# Nanobody variants against a Prevotellaceae YD repeat protein

Target, YD repeat (two copies) from Prevotellaceae, possibly one domain of the protein: MTQEELKVEYDKYNTSSIFDSLKESVEAQIIVTEVYKGFYYEIIPYSFLRVGMRKGNPVKQFNRLKSTKNLYFYGFNDKKQIIEVREGCEIENQFDYQFLFYEKDMFKSLIYNNGKILQNVSYCYQKKGNLVDKVLGKGRFGGREEYYFYDEDDKLQKIEVKQYDRIGQEAANLFYTIKYGPDGSIDTITKSTSMYEEIVYTEKKGELYPIKI

Starting nanobody and first template, numbered sequentially along the chain: QVQLVESGGGLVQAGGSLRLSCAASRLTGDFNQDAWFRRAPGKEREFVAAILYVGDSTYYADSVKGRFTISRDHAKNTVSLQMNSLRPEDTAVYYCAATFSDDDKPGKNAHAYDYWGQGTRVTVSA

Structure prediction before any mutation:
């Protein structure tokens, strides 16, 4: 799927009537909802850790909460797959929505803001049943494609990111390199371009190291 | 490759003004978001201001609101930060940053920006 084809997909889904239809259809399939203060599940590998964010905490009595700000609602279907993510906005009882549609070895992701404007359409391609191979995306202002590289033990080592501007022109690539500790947990995530390299995540004793530019 | 270059830093007395500028070398298109961050000695980078491509909507950290103004010149492909009523606590290295992110809201986390300048030093004397 090319950036031109992704733009056609973006334009197809970017209406408020399509949002309303998708929300109704998806929510009819939700059988379990989990609620967290802050994000918890990463739909795309390390999407939150790459920006230095830490996992949120479960909410036990969400029906008694006074505020929806910074709450994440994960809706699951009967196959235990996440099909909706609602992220509480600064405005009370308003949400950004992500809808996920699963097919063999891939899923489609649609992200709408609280104004029902499509922010992004993405196609996540998988291999070996559950390893992400590539993510091809188009948004309102540009495109982003991610390519995932694994070692012999199927541990993610590197993500190559290709970015496209609004007119489809390719920008410089980014790379994320993942290093693991002796116990197999993440030690660091390093972001690099031709111009700079920085550690964006470290697990060492739970401390974040200063970022050098 | 895109490179951001800041200019306009220097030494100024408290109450003074400076104008920082950020130019992109090698045009590759329009960024969706441009921002200024700053790093004071011994501190982490903090968000200062952002400007979105759509509508040139602007956002500011509370500590600079009303004193600093971010603006974009689309013809020159430059982003500027006008800093007025400067205080000693504004002393920092100021960085311009940019991204093609699709988000309609400004990224206040430094790691949300993919392109960074080398920084320009601003020193505000008492």
């Amino acid at each position: 799927m090319t950036q031109e084809e992704l733009k056609v997909e973006y334009d197809k889904y970017n209406t408020s009537s399509i949002f309303d239809s998708l929300k109704e259809s998806v929510e009819a399939q939700i059988i379990v909802t989990e609620v967290y203060k802050g994000f918890y599940y990463e739909i795309i590998p390390y999407s939150f850790l790459r920006v230095g964010m830490r996992k949120g905490n479960p909410v036990k009595q969400f029906n008694r909460l006074k505020s929806t700000k910074n709450l994440y609602f994960y809706g699951f279907n009967d196959k235990k797959q996440i099909i909706e993510v609602r992220e509480g906005c600064e405005i009370e009882n308003q949400f950004d929505y992500q809808f996920l549609f699963y097919e063999k070895d891939m899923f489609k992701s649609l992200i709408y803001n609280n104004g029902k404007i499509l922010q992004n359409v993405s196609y996540c391609y998988q291999k070996k049943g559950n390893l992400v191979d590539k993510v091809l995306g188009k948004g309102r202002f540009g495109g982003r494609e991610e390519y995932y590289f694994y070692d012999e033990d199927d541990k993610l080592q590197k993500i190559e990111v290709k970015q496209y501007d609004r007119i489809g022109q390719e920008a410089a690539n980014l790379f994320y390199t993942i290093k693991y500790g002796p116990d197999g947990s993440i030690d660091t995530i390093t972001k690099s371009t031709s111009m700079y390299e920085e550690i964006v995540y470290t697990e060492k004793k739970g401390e974040l190291y200063p970022i050098k530019i | 490759q895109v490179q951001l270059v800041e200019s306009g830093g220097g030494l100024v007395q408290a109450g003074g003004s400076l104008r920082l500028s950020c130019a992109a070398s090698r045009l590759t298109g329009d960024f969706n978001q441009d921002a200024w961050f700053r790093r004071a000695p011994g501190k982490e980078r903090e968000f200062v201001a952002a400007i979105l491509y759509v509508g040139d909507s602007t956002y500011y950290a509370d500590s600079v609101k009303g004193r600093f103004t971010i603006s974009r010149d689309h013809a020159k492909n430059t982003v500027s930060l006008q800093m007025n009523s400067l205080r000693p606590e504004d002393t920092a290295v100021y960085y311009c940053a940019a991204t093609f992110s699709d988000d309609d809201k400004p990224g206040k986390n430094a790691h949300a920006y993919d392109y960074w300048g080398q920084g320009t030093r601003v020193t505000v004397s008492a």

All structures, and all verdicts on whether a change helps, harms or preserves binding, are computed rather than measured.

## 1. What does S101R do in CDR3?

The variant is expected to be a weaker binder, so the template stays. The binder's Ser101 only grazes target Phe141, whereas arginine lies near target Arg144 and the pose shifts. Repulsion between the positive charges may be the cost in this template.

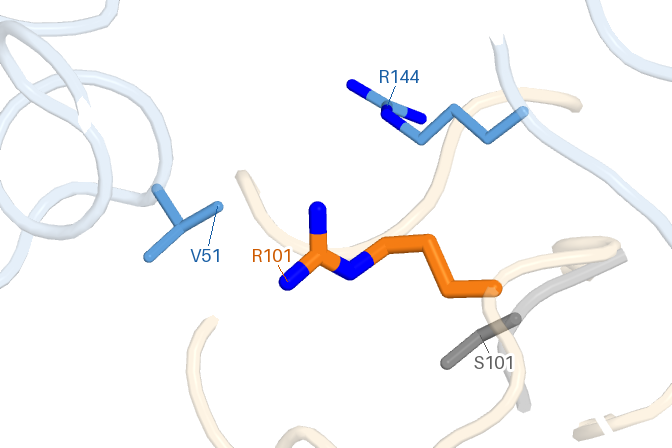
S101R beside target Val51 and Arg144, with the old side chain gray, the new one orange and target residues blue. These views use one predicted model apiece and draw its polar contacts as dashes; the discussion ignores those that don't recur across predictions.

## 2. How does Y53E in CDR2 compare?

Predicted binding is about the same, and the change is not kept. The binder's Tyr53 rests against target Arg166. Glutamate keeps that contact, adds a salt bridge to it and touches target Phe141. The charge pair may only repay the cost of drawing both groups out of water.

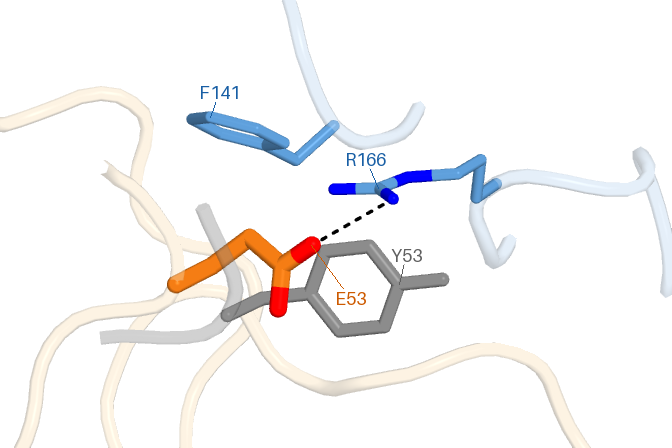
Y53E with target Phe141 and Arg166.

## 3. What happens with F100K in CDR3?

A much weaker binder is expected, and Phe100 stays. In the template, its ring lies against target Asp165 and Ala171; with lysine, the complex cannot be modelled reliably. This spot probably needs a flat, nonpolar surface more than a charge to pair with the aspartate.

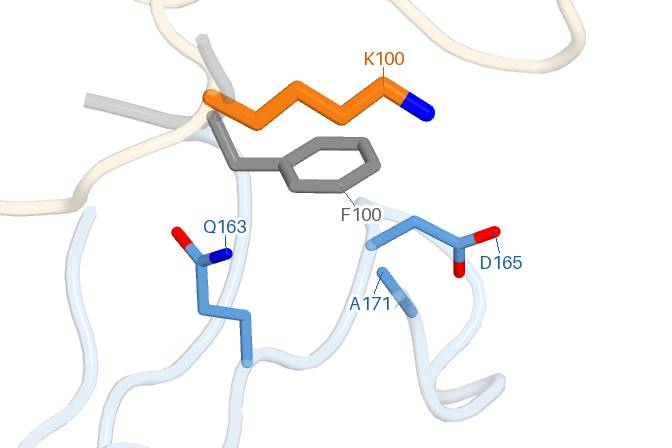
F100K with target Gln163, Asp165 and Ala171.

## 4. How does V54Y+A112D fare?

This pair is expected to make a far weaker binder and is dropped. In the template, Val54 of CDR2 contacts target Phe141, and Ala112 of CDR3 brushes target Val51. The variant has no dependable pose. Tyrosine may be too bulky, or aspartate poorly suited to a nonpolar neighbour, but the effects cannot be separated.

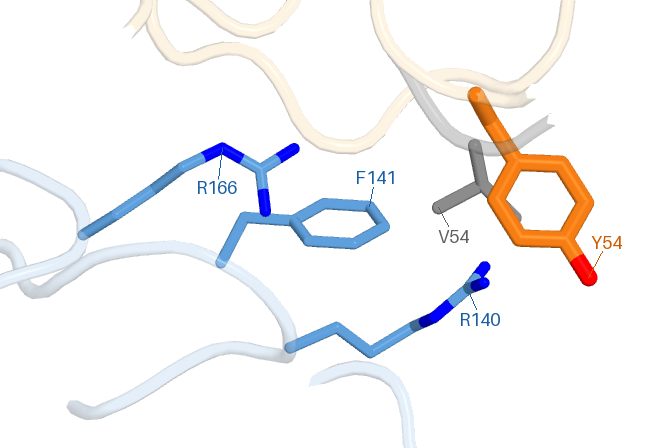
V54Y with target Arg140, Phe141 and Arg166.

## 5. What follows from D114R in CDR3?

The variant is expected to be a much weaker binder, so the template stands. The binder's Asp114 forms a salt bridge with target Lys191, hydrogen-bonds to Gln163, lies against Leu174 and bonds through its backbone to Tyr196. Arginine yields no reliable pose, plausibly because it puts a long, positive side chain where the target offers a positive partner.

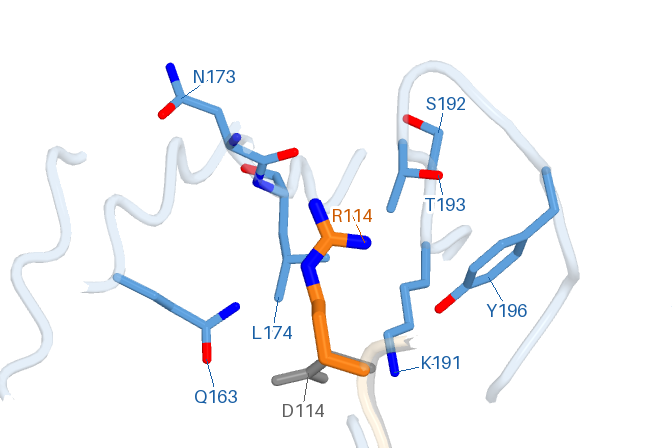
D114R laid onto the template's pose, with target residues including Gln163, Leu174, Lys191 and Tyr196.

## 6. What about T28N+D114V?

The expectation is a far weaker binder, and neither change is kept. The template's Thr28, in CDR1, only skims target Asp165 and Gln169, while its Asp114 pairs with target Lys191. The variant cannot be placed with confidence. Valine's inability to form that salt bridge is a likely cause, though T28N may contribute.

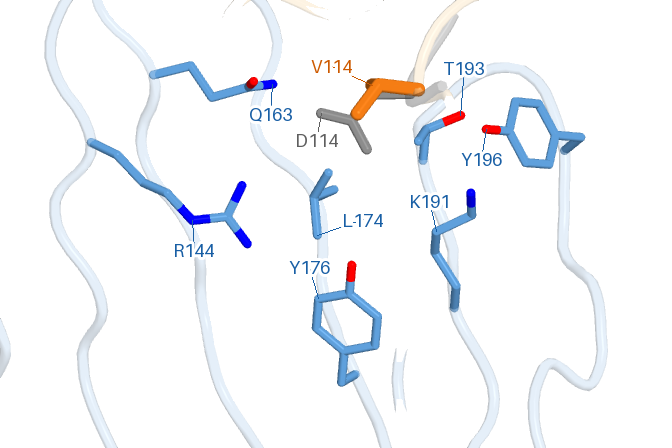
D114V among target residues including Arg144, Gln163, Leu174 and Lys191.

## 7. What does A110P do in CDR3?

This variant is expected to be a stronger binder and becomes the template. The binder's Ala110 has no consistent target contact, whereas proline sits against target Tyr209. Proline rings pair well with aromatic faces, and the restricted backbone may also steady the loop.

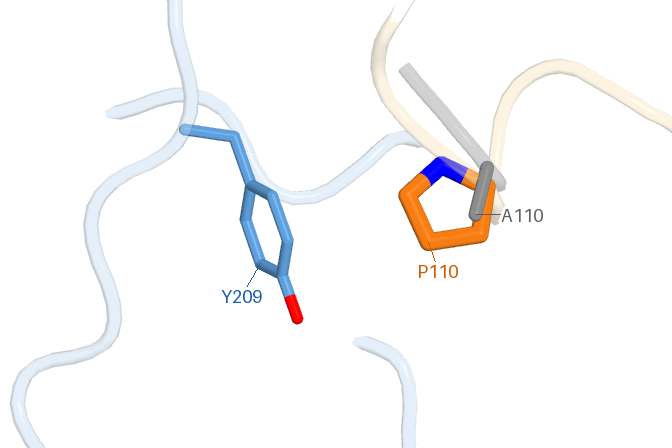
A110P with target Tyr209.

## 8. How does D114N compare?

A much weaker binder is expected, so Asp114 remains. In the current template, it forms salt bridges with both target Arg144 and Lys191. Asparagine has nearly the same shape but no charge, and gives no trustworthy pose. Together with the arginine and valine variants, this suggests that the negative charge is what matters.

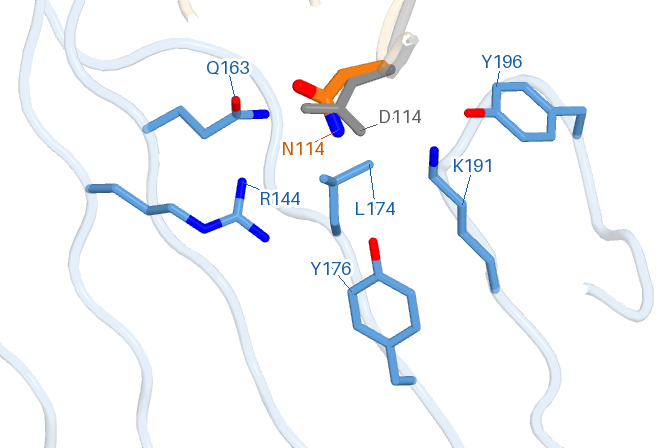
D114N laid onto the template's pose, with target residues including Arg144, Gln163 and Lys191.

## 9. What happens with Y115F in CDR3?

The result is expected to be a stronger binder, and it is the new template. The binder's Tyr115 hydrogen-bonds to target Gln163; phenylalanine instead nestles against Gln163, Ala171 and Ala172. Removing the hydroxyl may let the ring settle closer.

Elsewhere, the binder's Gln1, Val2 and Thr28 gain hydrogen bonds to target Asn173, Ala171 and Asp165, respectively, while its Gln3, Tyr53 and Val54 lose packing contacts.

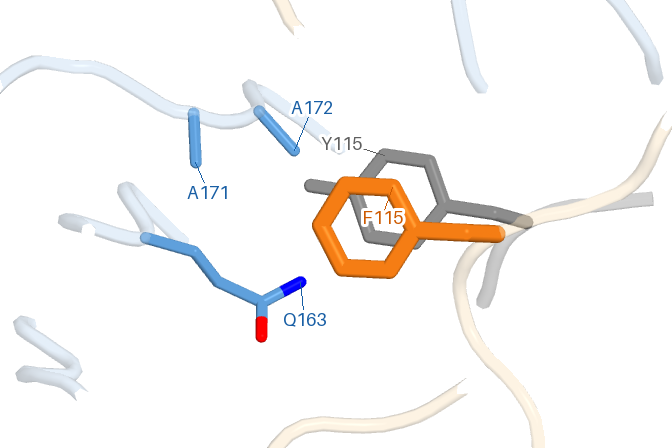
Y115F with target Gln163, Ala171 and Ala172.

## 10. What is the effect of D102S in CDR3?

Binding is predicted to be essentially unchanged, and the template keeps Asp102. Both side chains touch target Gln119, although the serine variant lacks the backbone hydrogen bond to it, as well as the bond from binder Gln1 to target Asn173. The charge at position 102 seems dispensable here.

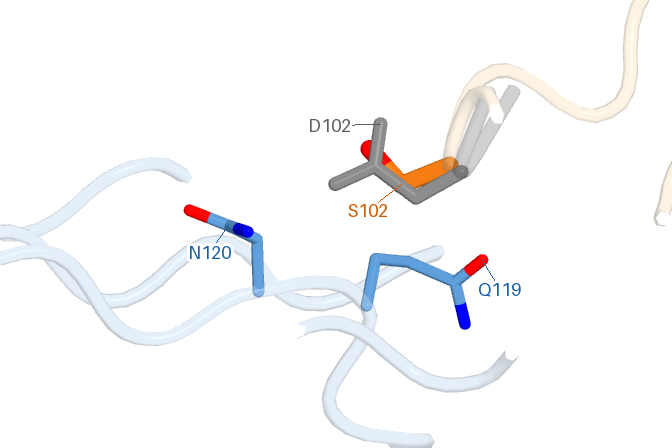
D102S with target Gln119 and Asn120.

## 11. How does F100Y fare?

It is expected to be a weaker binder and is set aside. The binder's Phe100 contacts target Phe141, Asp165 and Ala171, and tyrosine retains only the last two. The pose shifts, with binder Gln1 and Val2 losing contacts while Glu44, Tyr53 and Val54 gain some. The added hydroxyl may not fit the original arrangement.

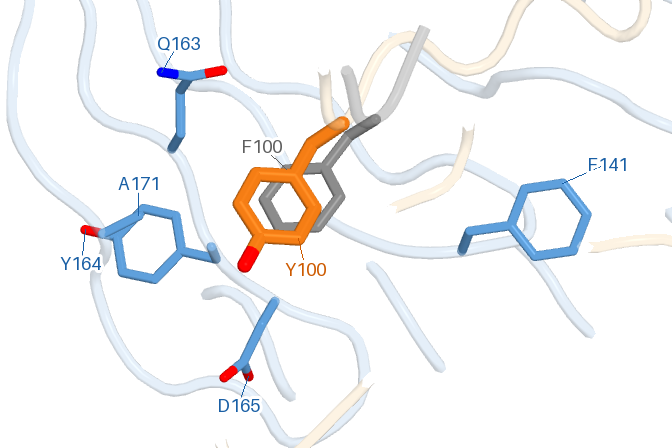
F100Y with target residues including Phe141, Asp165 and Ala171.

## 12. What comes of Y53I+K108F?

A weaker binder is expected, leaving the template as it is. In CDR2, isoleucine touches target Phe141 as Tyr53 does. In CDR3, Lys108 grazes target Ile211, while phenylalanine finds no lasting partner. The binder's Val54 and Asp102 gain contacts, but Thr28 loses its backbone hydrogen bonds and Phe100 parts from target Phe141. Those losses may explain the result, though neither change can be singled out.

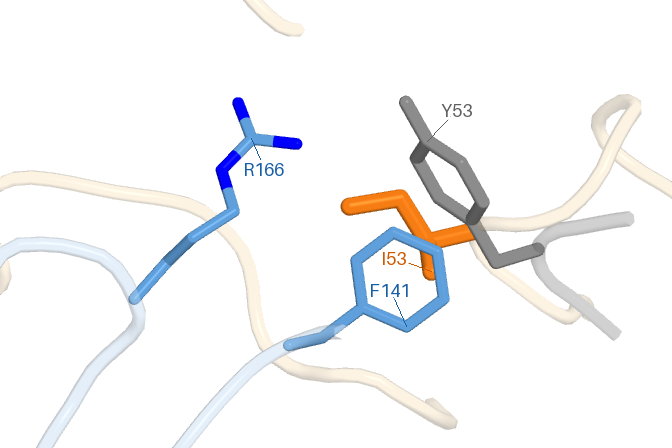
Y53I with target Phe141 and Arg166.

## 13. What does S101R+A112L do in CDR3?

Together they are expected to give a stronger binder, and both enter the template. The binder's Ala112 scarcely reaches target Val51, whereas leucine packs against it. Neither serine nor arginine at 101 has a steady target contact here, and binder Asp102 gains a salt bridge to target Arg140.

Better nonpolar packing is a plausible reason, especially as S101R alone is unfavorable in the starting nanobody. However, A112L is never tried alone, so the gain belongs to the pair.

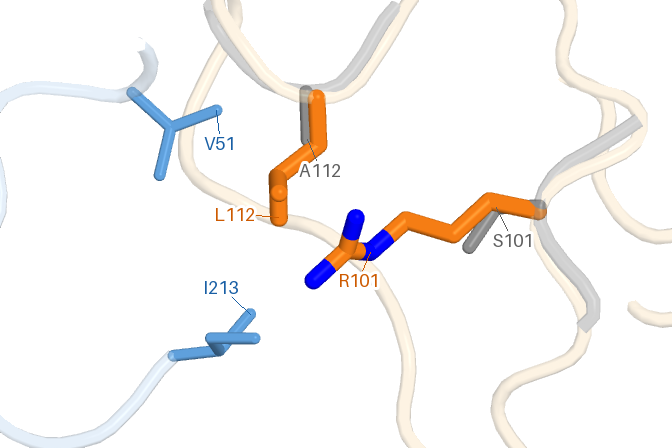
S101R+A112L with target Val51 and Ile213.

## 14. How does D104F in CDR3 compare?

The variant is expected to bind about as well as the template and is not adopted. The binder's Asp104 hydrogen-bonds to target Asn113 and forms a salt bridge with Arg140. Phenylalanine lies against target Ser47 and Phe48 instead, and binder Asp102 also loses its salt bridge. New packing may offset the lost polar contacts.

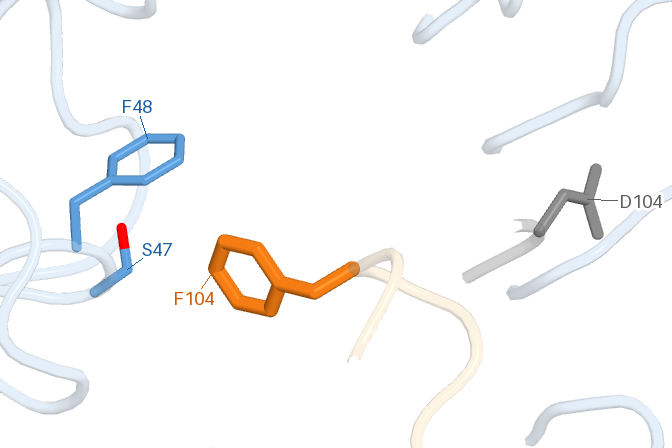
D104F with target Ser47 and Phe48, the old binder laid onto the new pose.

## 15. What about K108M in CDR3?

A comparable binder is expected, so Lys108 stays. Lysine and methionine both make only glancing contact with target Ile213, which suggests that the charge at this position contributes little.

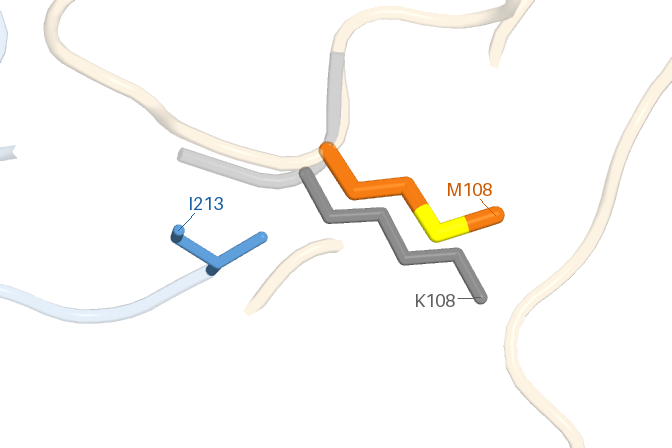
K108M with target Ile213.

## Which variant ranks highest overall?

The nanobody carrying S101R+A110P+A112L+Y115F is expected to be a much stronger binder than the starting one, and its interface is modelled with confidence.

Its sequence is: QVQLVESGGGLVQAGGSLRLSCAASRLTGDFNQDAWFRRAPGKEREFVAAILYVGDSTYYADSVKGRFTISRDHAKNTVSLQMNSLRPEDTAVYYCAATFRDDDKPGKNPHLYDFWGQGTRVTVSA

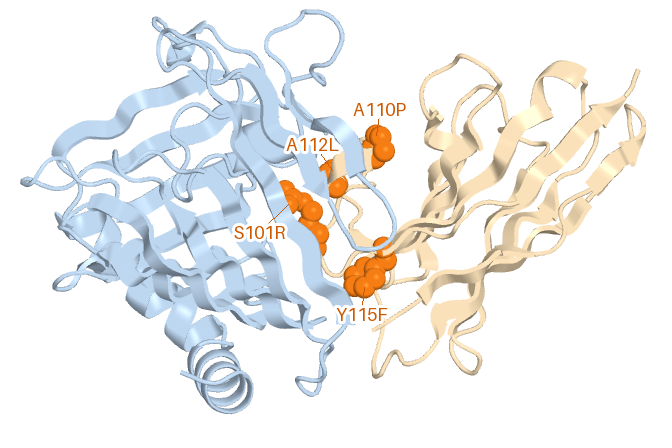
The whole final complex, with the target pale blue, the binder pale orange and the side chains that differ from the start as orange spheres.

## What does this target want from a binder?

The predictions favor an interface carried mainly by CDR3. Binder position 114 calls for aspartate, whose negative charge meets target Arg144 and Lys191. Positions 100 and 115 favor phenylalanine over tyrosine, with the first ring against target Phe141, Asp165 and Ala171, and the second against Gln163, Ala171 and Ala172. Nonpolar packing is also favored from the binder's Pro110 onto target Tyr209 and, in combination with Arg101, from its Leu112 onto target Val51.

Binder positions 53, 102, 104 and 108 each tolerate a quite different side chain without predicted gain, so a new contact, even a salt bridge, need not mean a better design. The predictions argue against removing or reversing the charge at 114, placing lysine or tyrosine at 100, making S101R alone in the starting nanobody, and using the pairs V54Y+A112D or Y53I+K108F.